# Fitting a minibinder to a DUF305 protein

The target is a DUF305 domain-containing protein from an Actinomycetes bacterium.

Target sequence: MRRIAAVLLLAVFLAACGQGDDGSQEASAEPNSADVEFVQQMIPHHEQAVEMAKLVDDRTQRPQLVQLSQDIVSSQGNEIDTMTAWLEEWGEEPDAGGMDHGGGHDDMAMPGVMTEEEMEGLMALEGRTFDLAFSEMMIAHHEGAIEMAETEQDEGSLPKVKDLAERIVEAQEAEIEQMQGWLQDWR

The binder is a 66-residue miniprotein.

Starting sequence: MKKKGIYAVIVEIKGDKISVKPYNFEDEEEMKKFLDENFSGKVEEVIIYFSYDDMKEKNEERREKR

The two are predicted to dock like this:
């Protein structure tokens, strides 16, 4: 009568250290420098587009331009809110290295952004001249946004930021095509 | 008074391009010479102010009148 009760106490050398921080919150990937820079620069870029779009209602008689301006204010306003919330989540400042610090210097300039002089010049226009100038300037402004968004798609790491950049490219390419078509008709 | 001049916003249409650019001139004669020499496209509009600040003031007045 010999039963070796080999009690295999090979329980569970579960290192408790693997439990708290590792499993449940791994989806909270941090932004890389490209994600942060994109959001920091795109916010003021969008803010200028909204400012331009708000000029339209009492300077044009073209209902399609009024509709476009309302769409820009709404969609880019929502995107500003999203990006602002991301900066807060990341603990990043909204104006780090932005144009507001540079004034007339171009090393931090966002592509397609209008100078204060160009904005005041646009504000002085109305009617046909406004419609043409606004559309040309907004096309250039959109092309700048697309350039920034394509850089984010290439260099960014956070899927949500890259998804926003993709949507910006798609929406603004469509708006450029609209304005280019209108310029052909309005000239 | 020695700095008083013309601040002009010039709108040019050339082919498919529209240009809206500000310029400073000492006087009207200089501006007319510049227009004659420098725009190959259609000058659609010239808006004249005493200064950049005069333009900003007039833009602000327009905003207040809806």
């Amino acid at each position: 009568m010999r039963r070796i009760a080999a009690v295999l106490l090979l329980a569970v050398f579960l290192a408790a250290c693997g439990q708290g921080d590792d499993g449940s919150q791994e989806a909270s990937a941090e932004p890389n420098s490209a994600d942060v820079e994109f959001v920091q620069q795109m916010i003021p870029h969008h803010e200028q587009a909204v400012e331009m779009a708000k000029l339209v209602d009492d300077r044009t008689q073209r209902p399609q331009l009024v509709q476009l301006s309302q769409d820009i204010v709404s969609s880019q306003g929502n995107e500003i809110d999203t990006m602002t919330a991301w900066l807060e989540e990341w603990g990043e400042e909204p104006d780090a290295g932005g144009m507001d610090h540079g004034g007339g210097h171009d090393d931090m300039a966002m592509p397609g952004v209008m100078t204060e002089e160009e904005m005041e010049g646009l504000m002085a226009l109305e009617g046909r001249t406004f419609d043409l100038a606004f559309s040309e300037m907004m096309i250039a402004h959109h092309e700048g946004a697309i350039e920034m968004a394509e850089t984010e798609q290439d260099e960014g790491s956070l899927p949500k930021v890259k998804d926003l950049a993709e949507r910006i490219v798609e929406a603004q390419e469509a708006e450029i095509e609209q304005m280019q078509g209108w310029l052909q008709d309005w000239r | 008074m020695k700095k008083k001049g013309i601040y002009a916003v010039i709108v040019e249409i050339k082919g498919d391009k529209i240009s809206v650019k500000p310029y400073n001139f000492e006087d009207e004669e200089e501006m007319k010479k510049f227009l004659d020499e420098n725009f190959s496209g259609k000058v659609e509009e010239v808006i004249i102010y005493f200064s950049y600040d005069d333009m900003k003031e007039k833009n602000e007045e327009r905003r207040e009148k809806r």

The site on the target is mostly helical, mixing acidic residues (Glu116, Glu117, Glu120, Glu136) with nonpolar ones (Met123, Ala124, Leu132). Nearby loops supply Asp58, Arg59, Leu125, Glu126 and Arg187.

All structures and binding changes here come from computer prediction, and none is measured. Each mutant is compared with the reference, the best design so far. Mutations are always in the binder.

## The sheet and the second helix

Problem: If a mutant with Tyr7 to Leu and Arg63 to Tyr were made, would it lose grip on the target?

Solution: Yes, its predicted grip loosens. In the reference, Tyr7 on the first strand grazes the target's Glu117, and Arg63 on the second helix rests against the target's Met123. A stiff ring may fit there less well than flexible arginine, but the mutant cannot be placed reliably, and either mutation could be responsible.

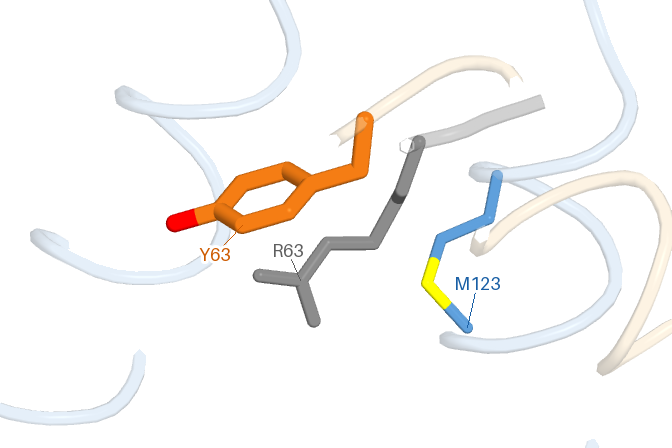
Arg63 to Tyr beside Met123, with the old side chain gray, the new one orange and target residues blue. The close-ups each come from a single predicted structure, whose polar contacts are dashed; some don't hold up in repeat predictions, and the text doesn't count them.

Problem: Is Tyr7 to Trp with Lys56 to Leu harmful or helpful?

Solution: Harmful, the prediction suggests. Lys56, on the second helix, forms a salt bridge with the target's Glu116 and leans on its Glu120. Leucine cannot pair with an acid, and tryptophan adds bulk at position 7. With no dependable pose, both remain suspects.

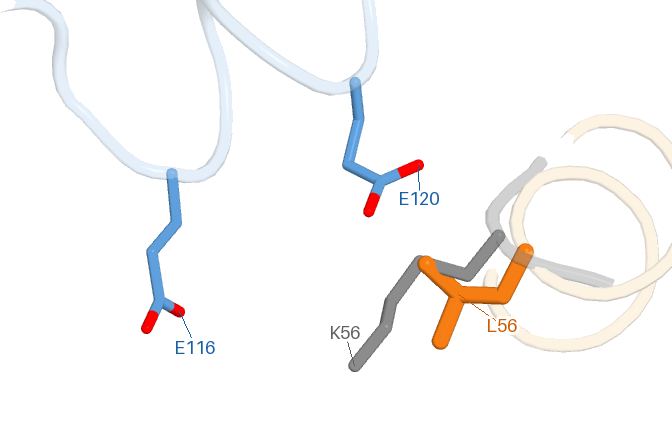
Lys56 to Leu near the target's Glu116 and Glu120.

Problem: Do Tyr7 to Lys, Ile13 to Val and Tyr52 to Phe together weaken or strengthen the grip?

Solution: They are predicted to weaken it. Ile13, on the first strand, touches the target's Leu132, while helical Tyr52 lies against its Glu117 and Glu120. Each loses a small group, and a lysine near the acids evidently fails to compensate. The mutant's placement is uncertain.

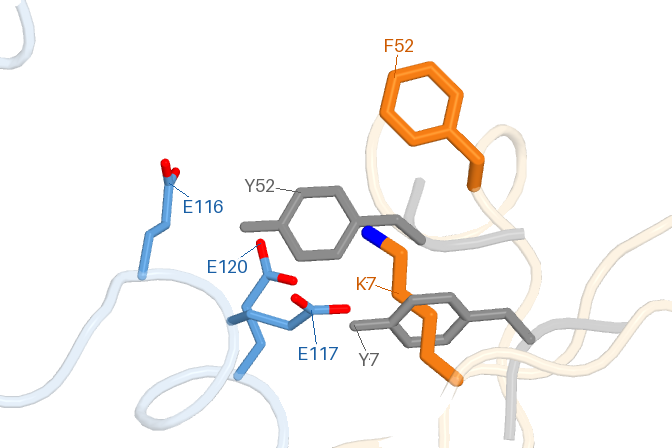
Tyr52 to Phe and Tyr7 to Lys, with the target's Glu116, Glu117 and Glu120.

Problem: How would you characterise the effect of Asp54 to Glu on binding?

Solution: Unfavourable: modelled binding suffers, and no trustworthy pose emerges. Asp54, on the second helix, has no lasting contact with the target, and glutamate keeps its charge. The contacts do not explain this result.

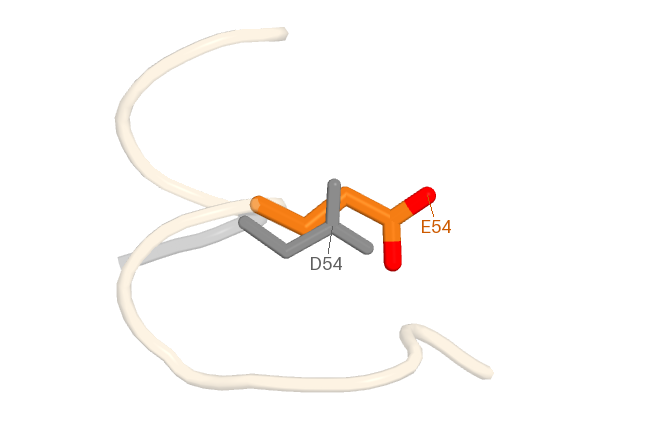
Asp54 to Glu, laid onto the reference pose, with no target residue close enough to draw.

Problem: If you tried Val20 to Phe with Lys56 to His, what would you anticipate?

Solution: A predicted decline, without a settled pose. Val20, on the second strand, nestles against the target's Leu125 and Met137, where a ring may be too large. Histidine, usually neutral, is also a poor substitute in the salt bridge to the target's Glu116.

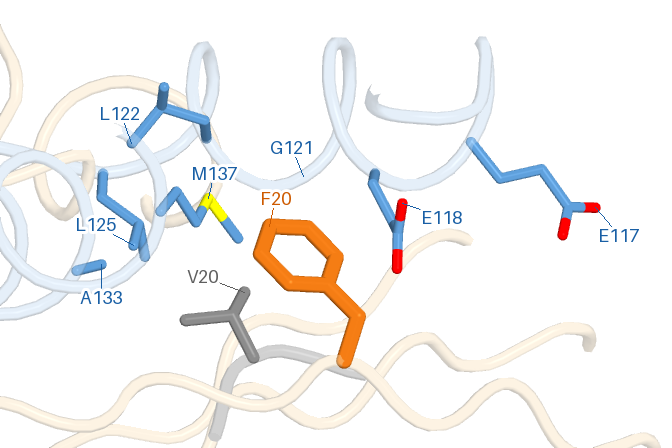
Val20 to Phe, laid onto the reference pose, near the target's Gly121, Leu125 and Met137.

## The helix face and the chain ends

Problem: Would a mutant with Glu12 to Leu and Met55 to Phe outcompete the reference?

Solution: Yes, by a large predicted margin, and it becomes the reference. Position 12, on the first strand, stays clear of the target. Helical Phe55 rests on the target's Glu120, as methionine did, and may offer a broader, firmer surface, though neither mutation is tested alone.

Contacts shift elsewhere too. The binder's Tyr7 gains a hydrogen bond to the target's Glu120, and its Val9 and Ile18 reach the target's Ala124 and Ala133 respectively. The binder's Lys42 no longer sits near the like-charged target Arg128, while its Glu45 and Ile47 give up some packing.

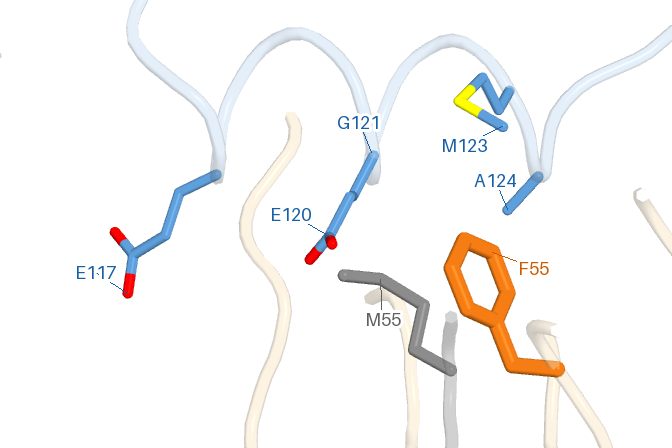
Met55 to Phe beside the target's Glu120, Met123 and Ala124.

Problem: Would Lys2 to Arg, Tyr52 to Thr and Arg66 to Tyr cost the binder its grip?

Solution: Yes, the computed grip loosens greatly, leaving no reliable pose. In the new reference, Lys2 forms a salt bridge with the target's Glu120, and Tyr52 hydrogen-bonds to and packs against that same acid. Threonine is probably too short for this job. Terminal Arg66 also loses its charge beside the target's Asp58.

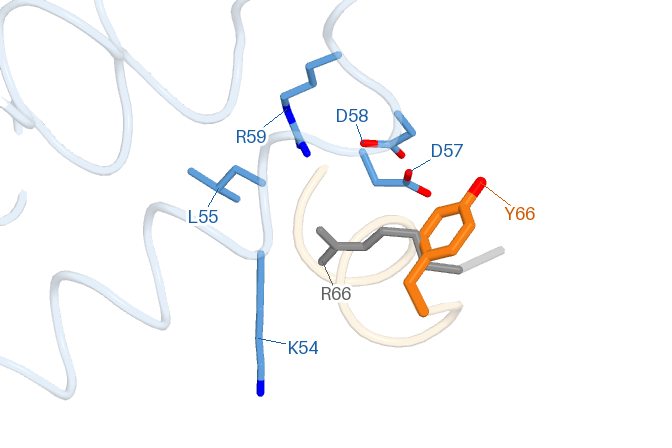
Arg66 to Tyr near the target's Lys54, Asp58 and Arg59.

Problem: Is Arg62 to Leu with Arg66 to Tyr harmful or helpful?

Solution: Very harmful, according to a prediction that cannot place the binder securely. Arg62, on the second helix, forms salt bridges with the target's Asp58 and Glu126 and a hydrogen bond to the Asp58 backbone, despite the target's positive Arg59 nearby. Leucine can make none of these bonds, and Tyr66 removes another positive charge from that region.

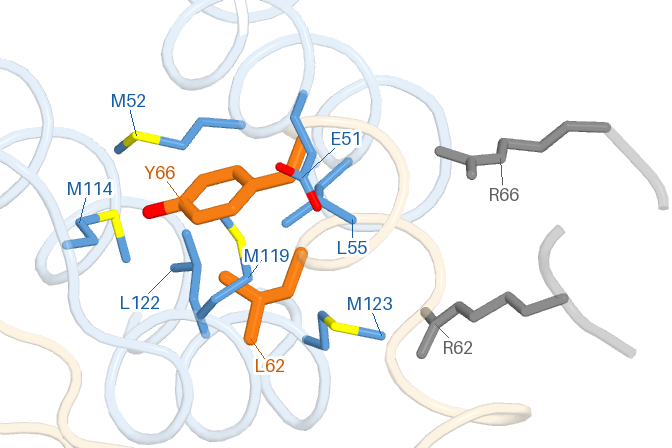
Arg62 to Leu and Arg66 to Tyr, laid onto the reference pose, with target residues including Leu55, Leu122 and Met123.

Problem: Do Val20 to Thr, Pro22 to His and Arg66 to Lys weaken or strengthen the grip?

Solution: They weaken the predicted grip sharply, and the pose becomes uncertain. Val20 now sits on the target's Gly121 and Leu125, and its strand neighbour Pro22 on the target's Glu117. Threonine brings a hydroxyl to a nonpolar spot and histidine needs more room than proline, either of which could hurt. Lys66 keeps the terminal charge.

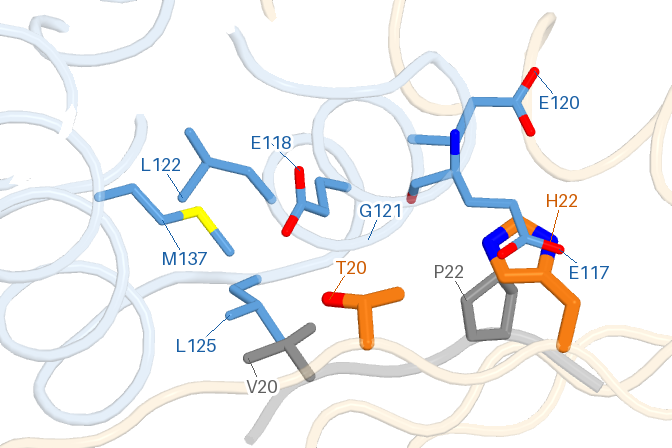
Val20 to Thr and Pro22 to His, laid onto the reference pose, near the target's Glu117, Gly121 and Leu125.

## The strands and the far end of the helix

Problem: What is the effect of Tyr7 to Phe, Asn59 to Gln and Lys65 to Arg?

Solution: Favourable: predicted binding improves, and this mutant becomes the reference. Phe7 gives up the hydrogen bond to the target's Glu120 and only brushes it. Helical Gln59, like asparagine, hydrogen-bonds to the target's Arg59 and lies against its Met123. Arg65 just reaches the target's Asp58, while the binder's Arg62 stops packing there. These contacts offer no clear cause for the gain.

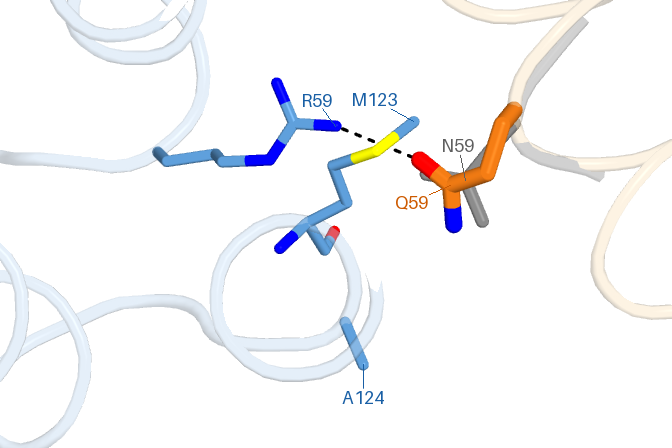
Asn59 to Gln with the target's Arg59, Met123 and Ala124.

Problem: What would you anticipate from Phe7 to Val with Lys17 to Met?

Solution: A steep predicted decline, with no convincing pose. Phe7 only skims the target's Glu120, and Lys17, on the second strand, only skims its Glu136. Such light contacts explain little, although the ring might support the binder's fold and the charge might attract the acid from a distance.

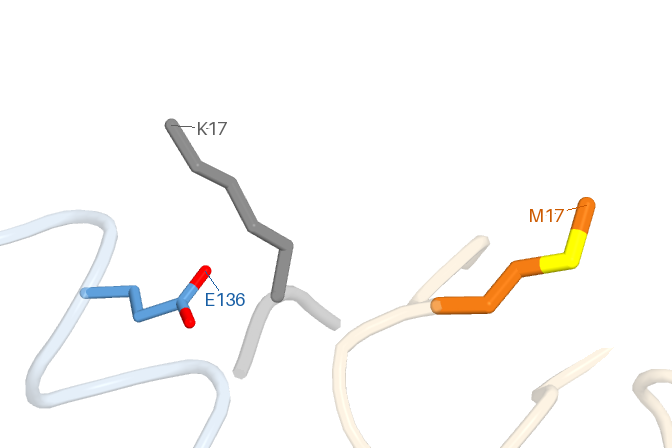
Lys17 to Met, laid onto the reference pose, near the target's Glu136.

Problem: Would a mutant with Val20 to Asn and Arg62 to Lys outcompete the reference?

Solution: No, it is predicted to lose badly, and its pose is unresolved. Asparagine puts a polar amide against the target's Gly121 and Leu125. Lysine keeps the charge but lacks arginine's broad hydrogen-bonding tip, which may be needed to span the target's Asp58 and Glu126.

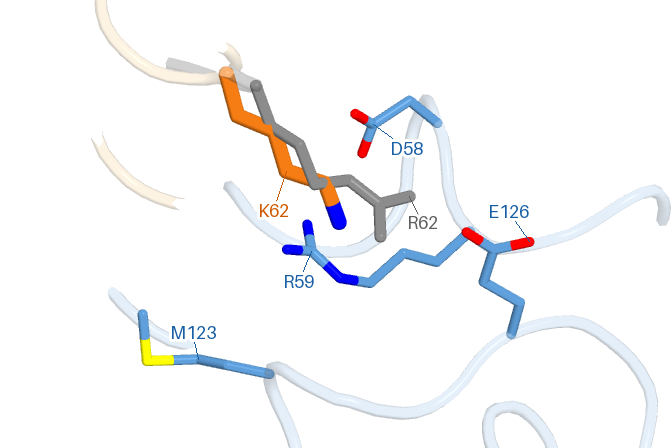
Arg62 to Lys, laid onto the reference pose, with the target's Asp58, Arg59 and Glu126.

Problem: Would a mutant with Ile13 to Ser, Glu45 to Met and Gln59 to Met lose grip?

Solution: Yes, its modelled grip loosens. Ser13 loses isoleucine's faint touch on the target's Arg128 and Leu132. On the third strand, Met45 packs against the target's Thr129 instead of hydrogen-bonding to it. Met59 still meets the target's Met123 but cannot hydrogen-bond to its Arg59. The binder's Val11 and Ile18 also shed packing, while its Lys17 gains some. Trading hydrogen bonds for nonpolar contact seems a poor exchange here.

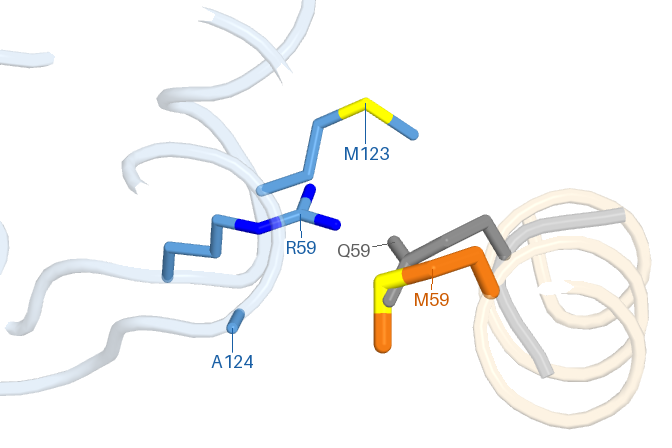
Gln59 to Met with the target's Arg59, Met123 and Ala124.

Problem: Are Ile18 to Val, Tyr52 to Arg and Arg62 to Asp together harmful or helpful?

Solution: Strongly harmful in the prediction, which finds no firm placement. Ile18, on the second strand, fits among the target's Thr129, Leu132, Ala133 and Glu136, where valine would fill less space. Arg52 removes the ring lying on the target's Glu120. Asp62 puts a negative charge where the reference meets the target's Asp58 and Glu126, making repulsion a plausible contributor.

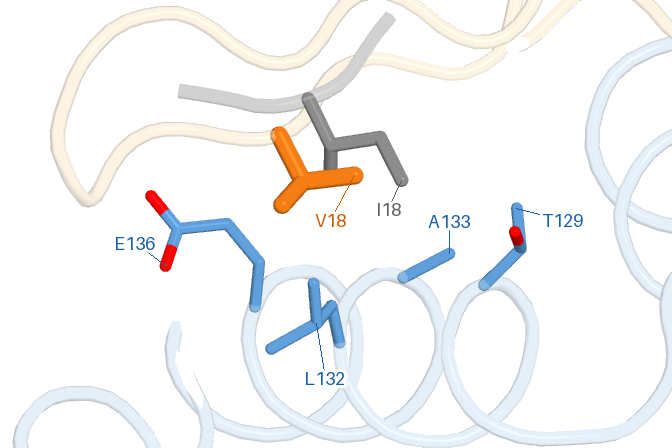
Ile18 to Val among the target's Thr129, Leu132, Ala133 and Glu136.

## The loops and the helix

Problem: Does Met1 to Glu with Lys17 to Trp weaken or strengthen the grip?

Solution: It weakens the predicted grip considerably. Glu1 loses methionine's glancing contact with the target's Glu120, and Trp17 merely grazes the target's Glu136, as lysine did. The binder's Glu44 loses its salt bridge to the target's Arg128, and its Ile18 leaves the target's Thr129. Gains from the binder's Asp16 (a salt bridge to target Arg187) and Ile47 (packing on target Leu125) do not compensate. Both mutations make the binder more negative, which may suit this acidic site poorly.

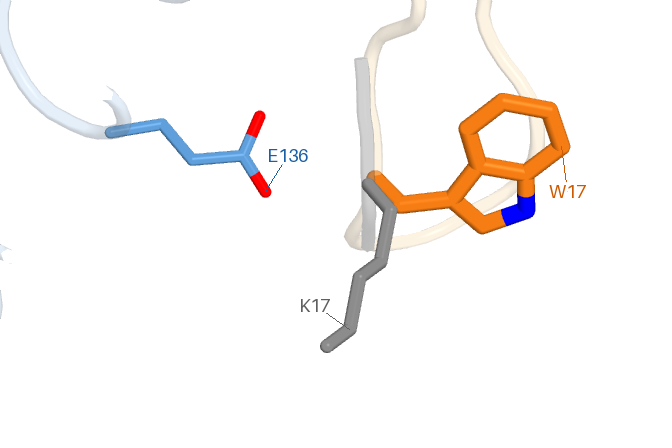
Lys17 to Trp beside the target's Glu136.

Problem: What is the effect of Gln59 to Asn with Arg65 to Lys?

Solution: Neutral: predicted binding is essentially unaltered, and the reference stays. Asn59 keeps the contacts with the target's Arg59 and Met123, and Lys65 loses only a slight touch on its Asp58. Since this undoes two of three mutations adopted together, the remaining one, Tyr7 to Phe, probably accounts for that earlier gain.

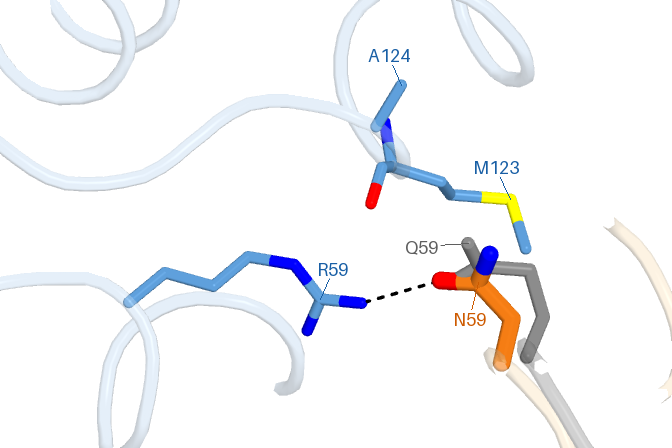
Gln59 to Asn with the target's Arg59, Met123 and Ala124.

Problem: If you tried Phe50 to Asp, what would you anticipate?

Solution: A predicted improvement, which makes this the reference. Neither side chain at this loop position keeps contact with the target, so the interface does not explain the gain. Aspartate might stabilise the turn into the second helix.

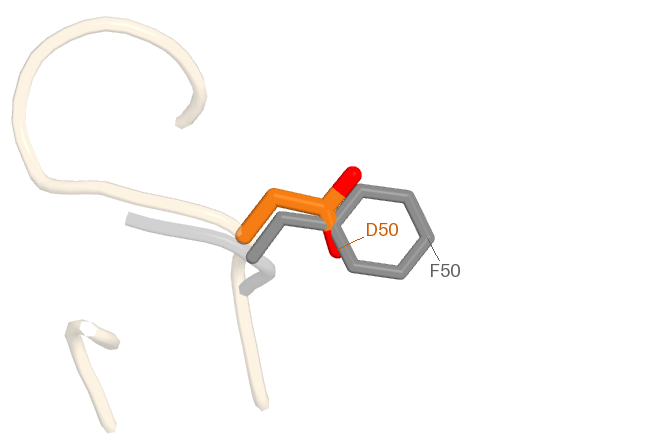
Phe50 to Asp, with no target residue close enough to draw.

Problem: Would a mutant with Glu45 to Gln and Phe55 to Glu outcompete the reference?

Solution: No, it is expected to lose heavily, and it has no credible pose. Phe55 covers the target's Glu120 and Met123, so glutamate would replace a nonpolar surface with a charge facing another acid. Gln45 could in principle still hydrogen-bond to the target's Thr129, but its effect is not separated.

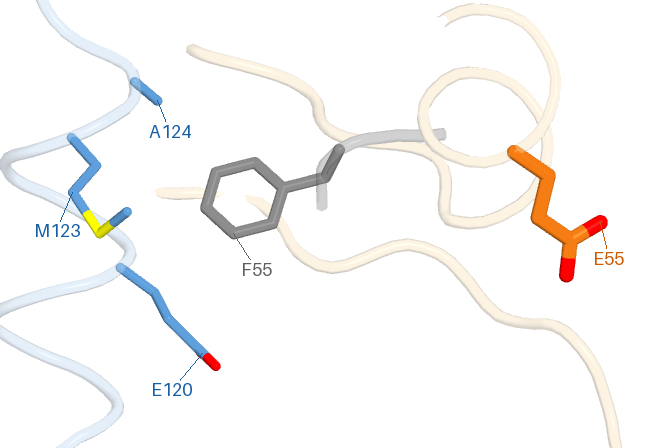
Phe55 to Glu, laid onto the reference pose, with the target's Glu120, Met123 and Ala124.

## What this target wants

The best design carries Tyr7 to Phe, Glu12 to Leu, Phe50 to Asp, Met55 to Phe, Asn59 to Gln and Lys65 to Arg. It is predicted to bind far better than the start, with a confidently modelled interface.

Final sequence: MKKKGIFAVIVLIKGDKISVKPYNFEDEEEMKKFLDENFSGKVEEVIIYDSYDDFKEKQEERRERR

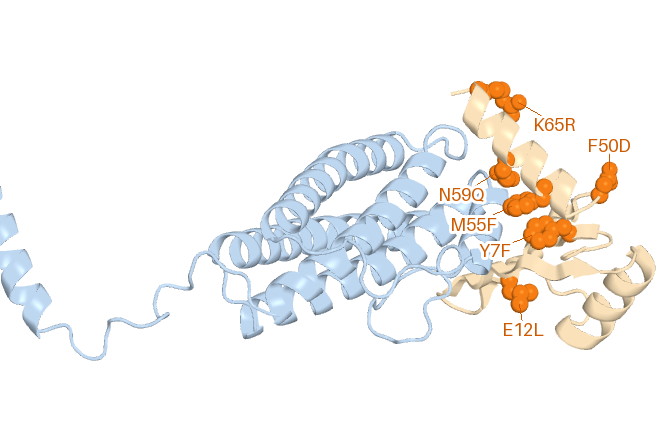
The final complex, with the target pale blue, the binder pale orange and side chains that differ from the start as orange spheres.

The predictions favour aromatic rings at binder positions 7, 52 and 55, gathered around the target's Glu120, with Phe55 also reaching its Met123. On the sheet they favour the branched nonpolar Val9, Val11, Ile18 and Val20, which cover the target's surface from Gly121 to Glu136.

Polar partners surround this core. The binder's Arg62 bridges the target's Asp58 and Glu126, and either amide at binder position 59 meets the target's Arg59. The binder's Lys3, Asp16, Glu44 and Glu45 pair with the target's Glu120, Arg187, Arg128 and Thr129 respectively. Away from the interface, aspartate is preferred to phenylalanine at binder position 50.

The predictions argue against acids at binder positions 55 and 62, bulky or polar replacements for Val20, and giving up Lys17 or Arg62. Most of these warnings come from combined mutations, so they are less certain for any single position.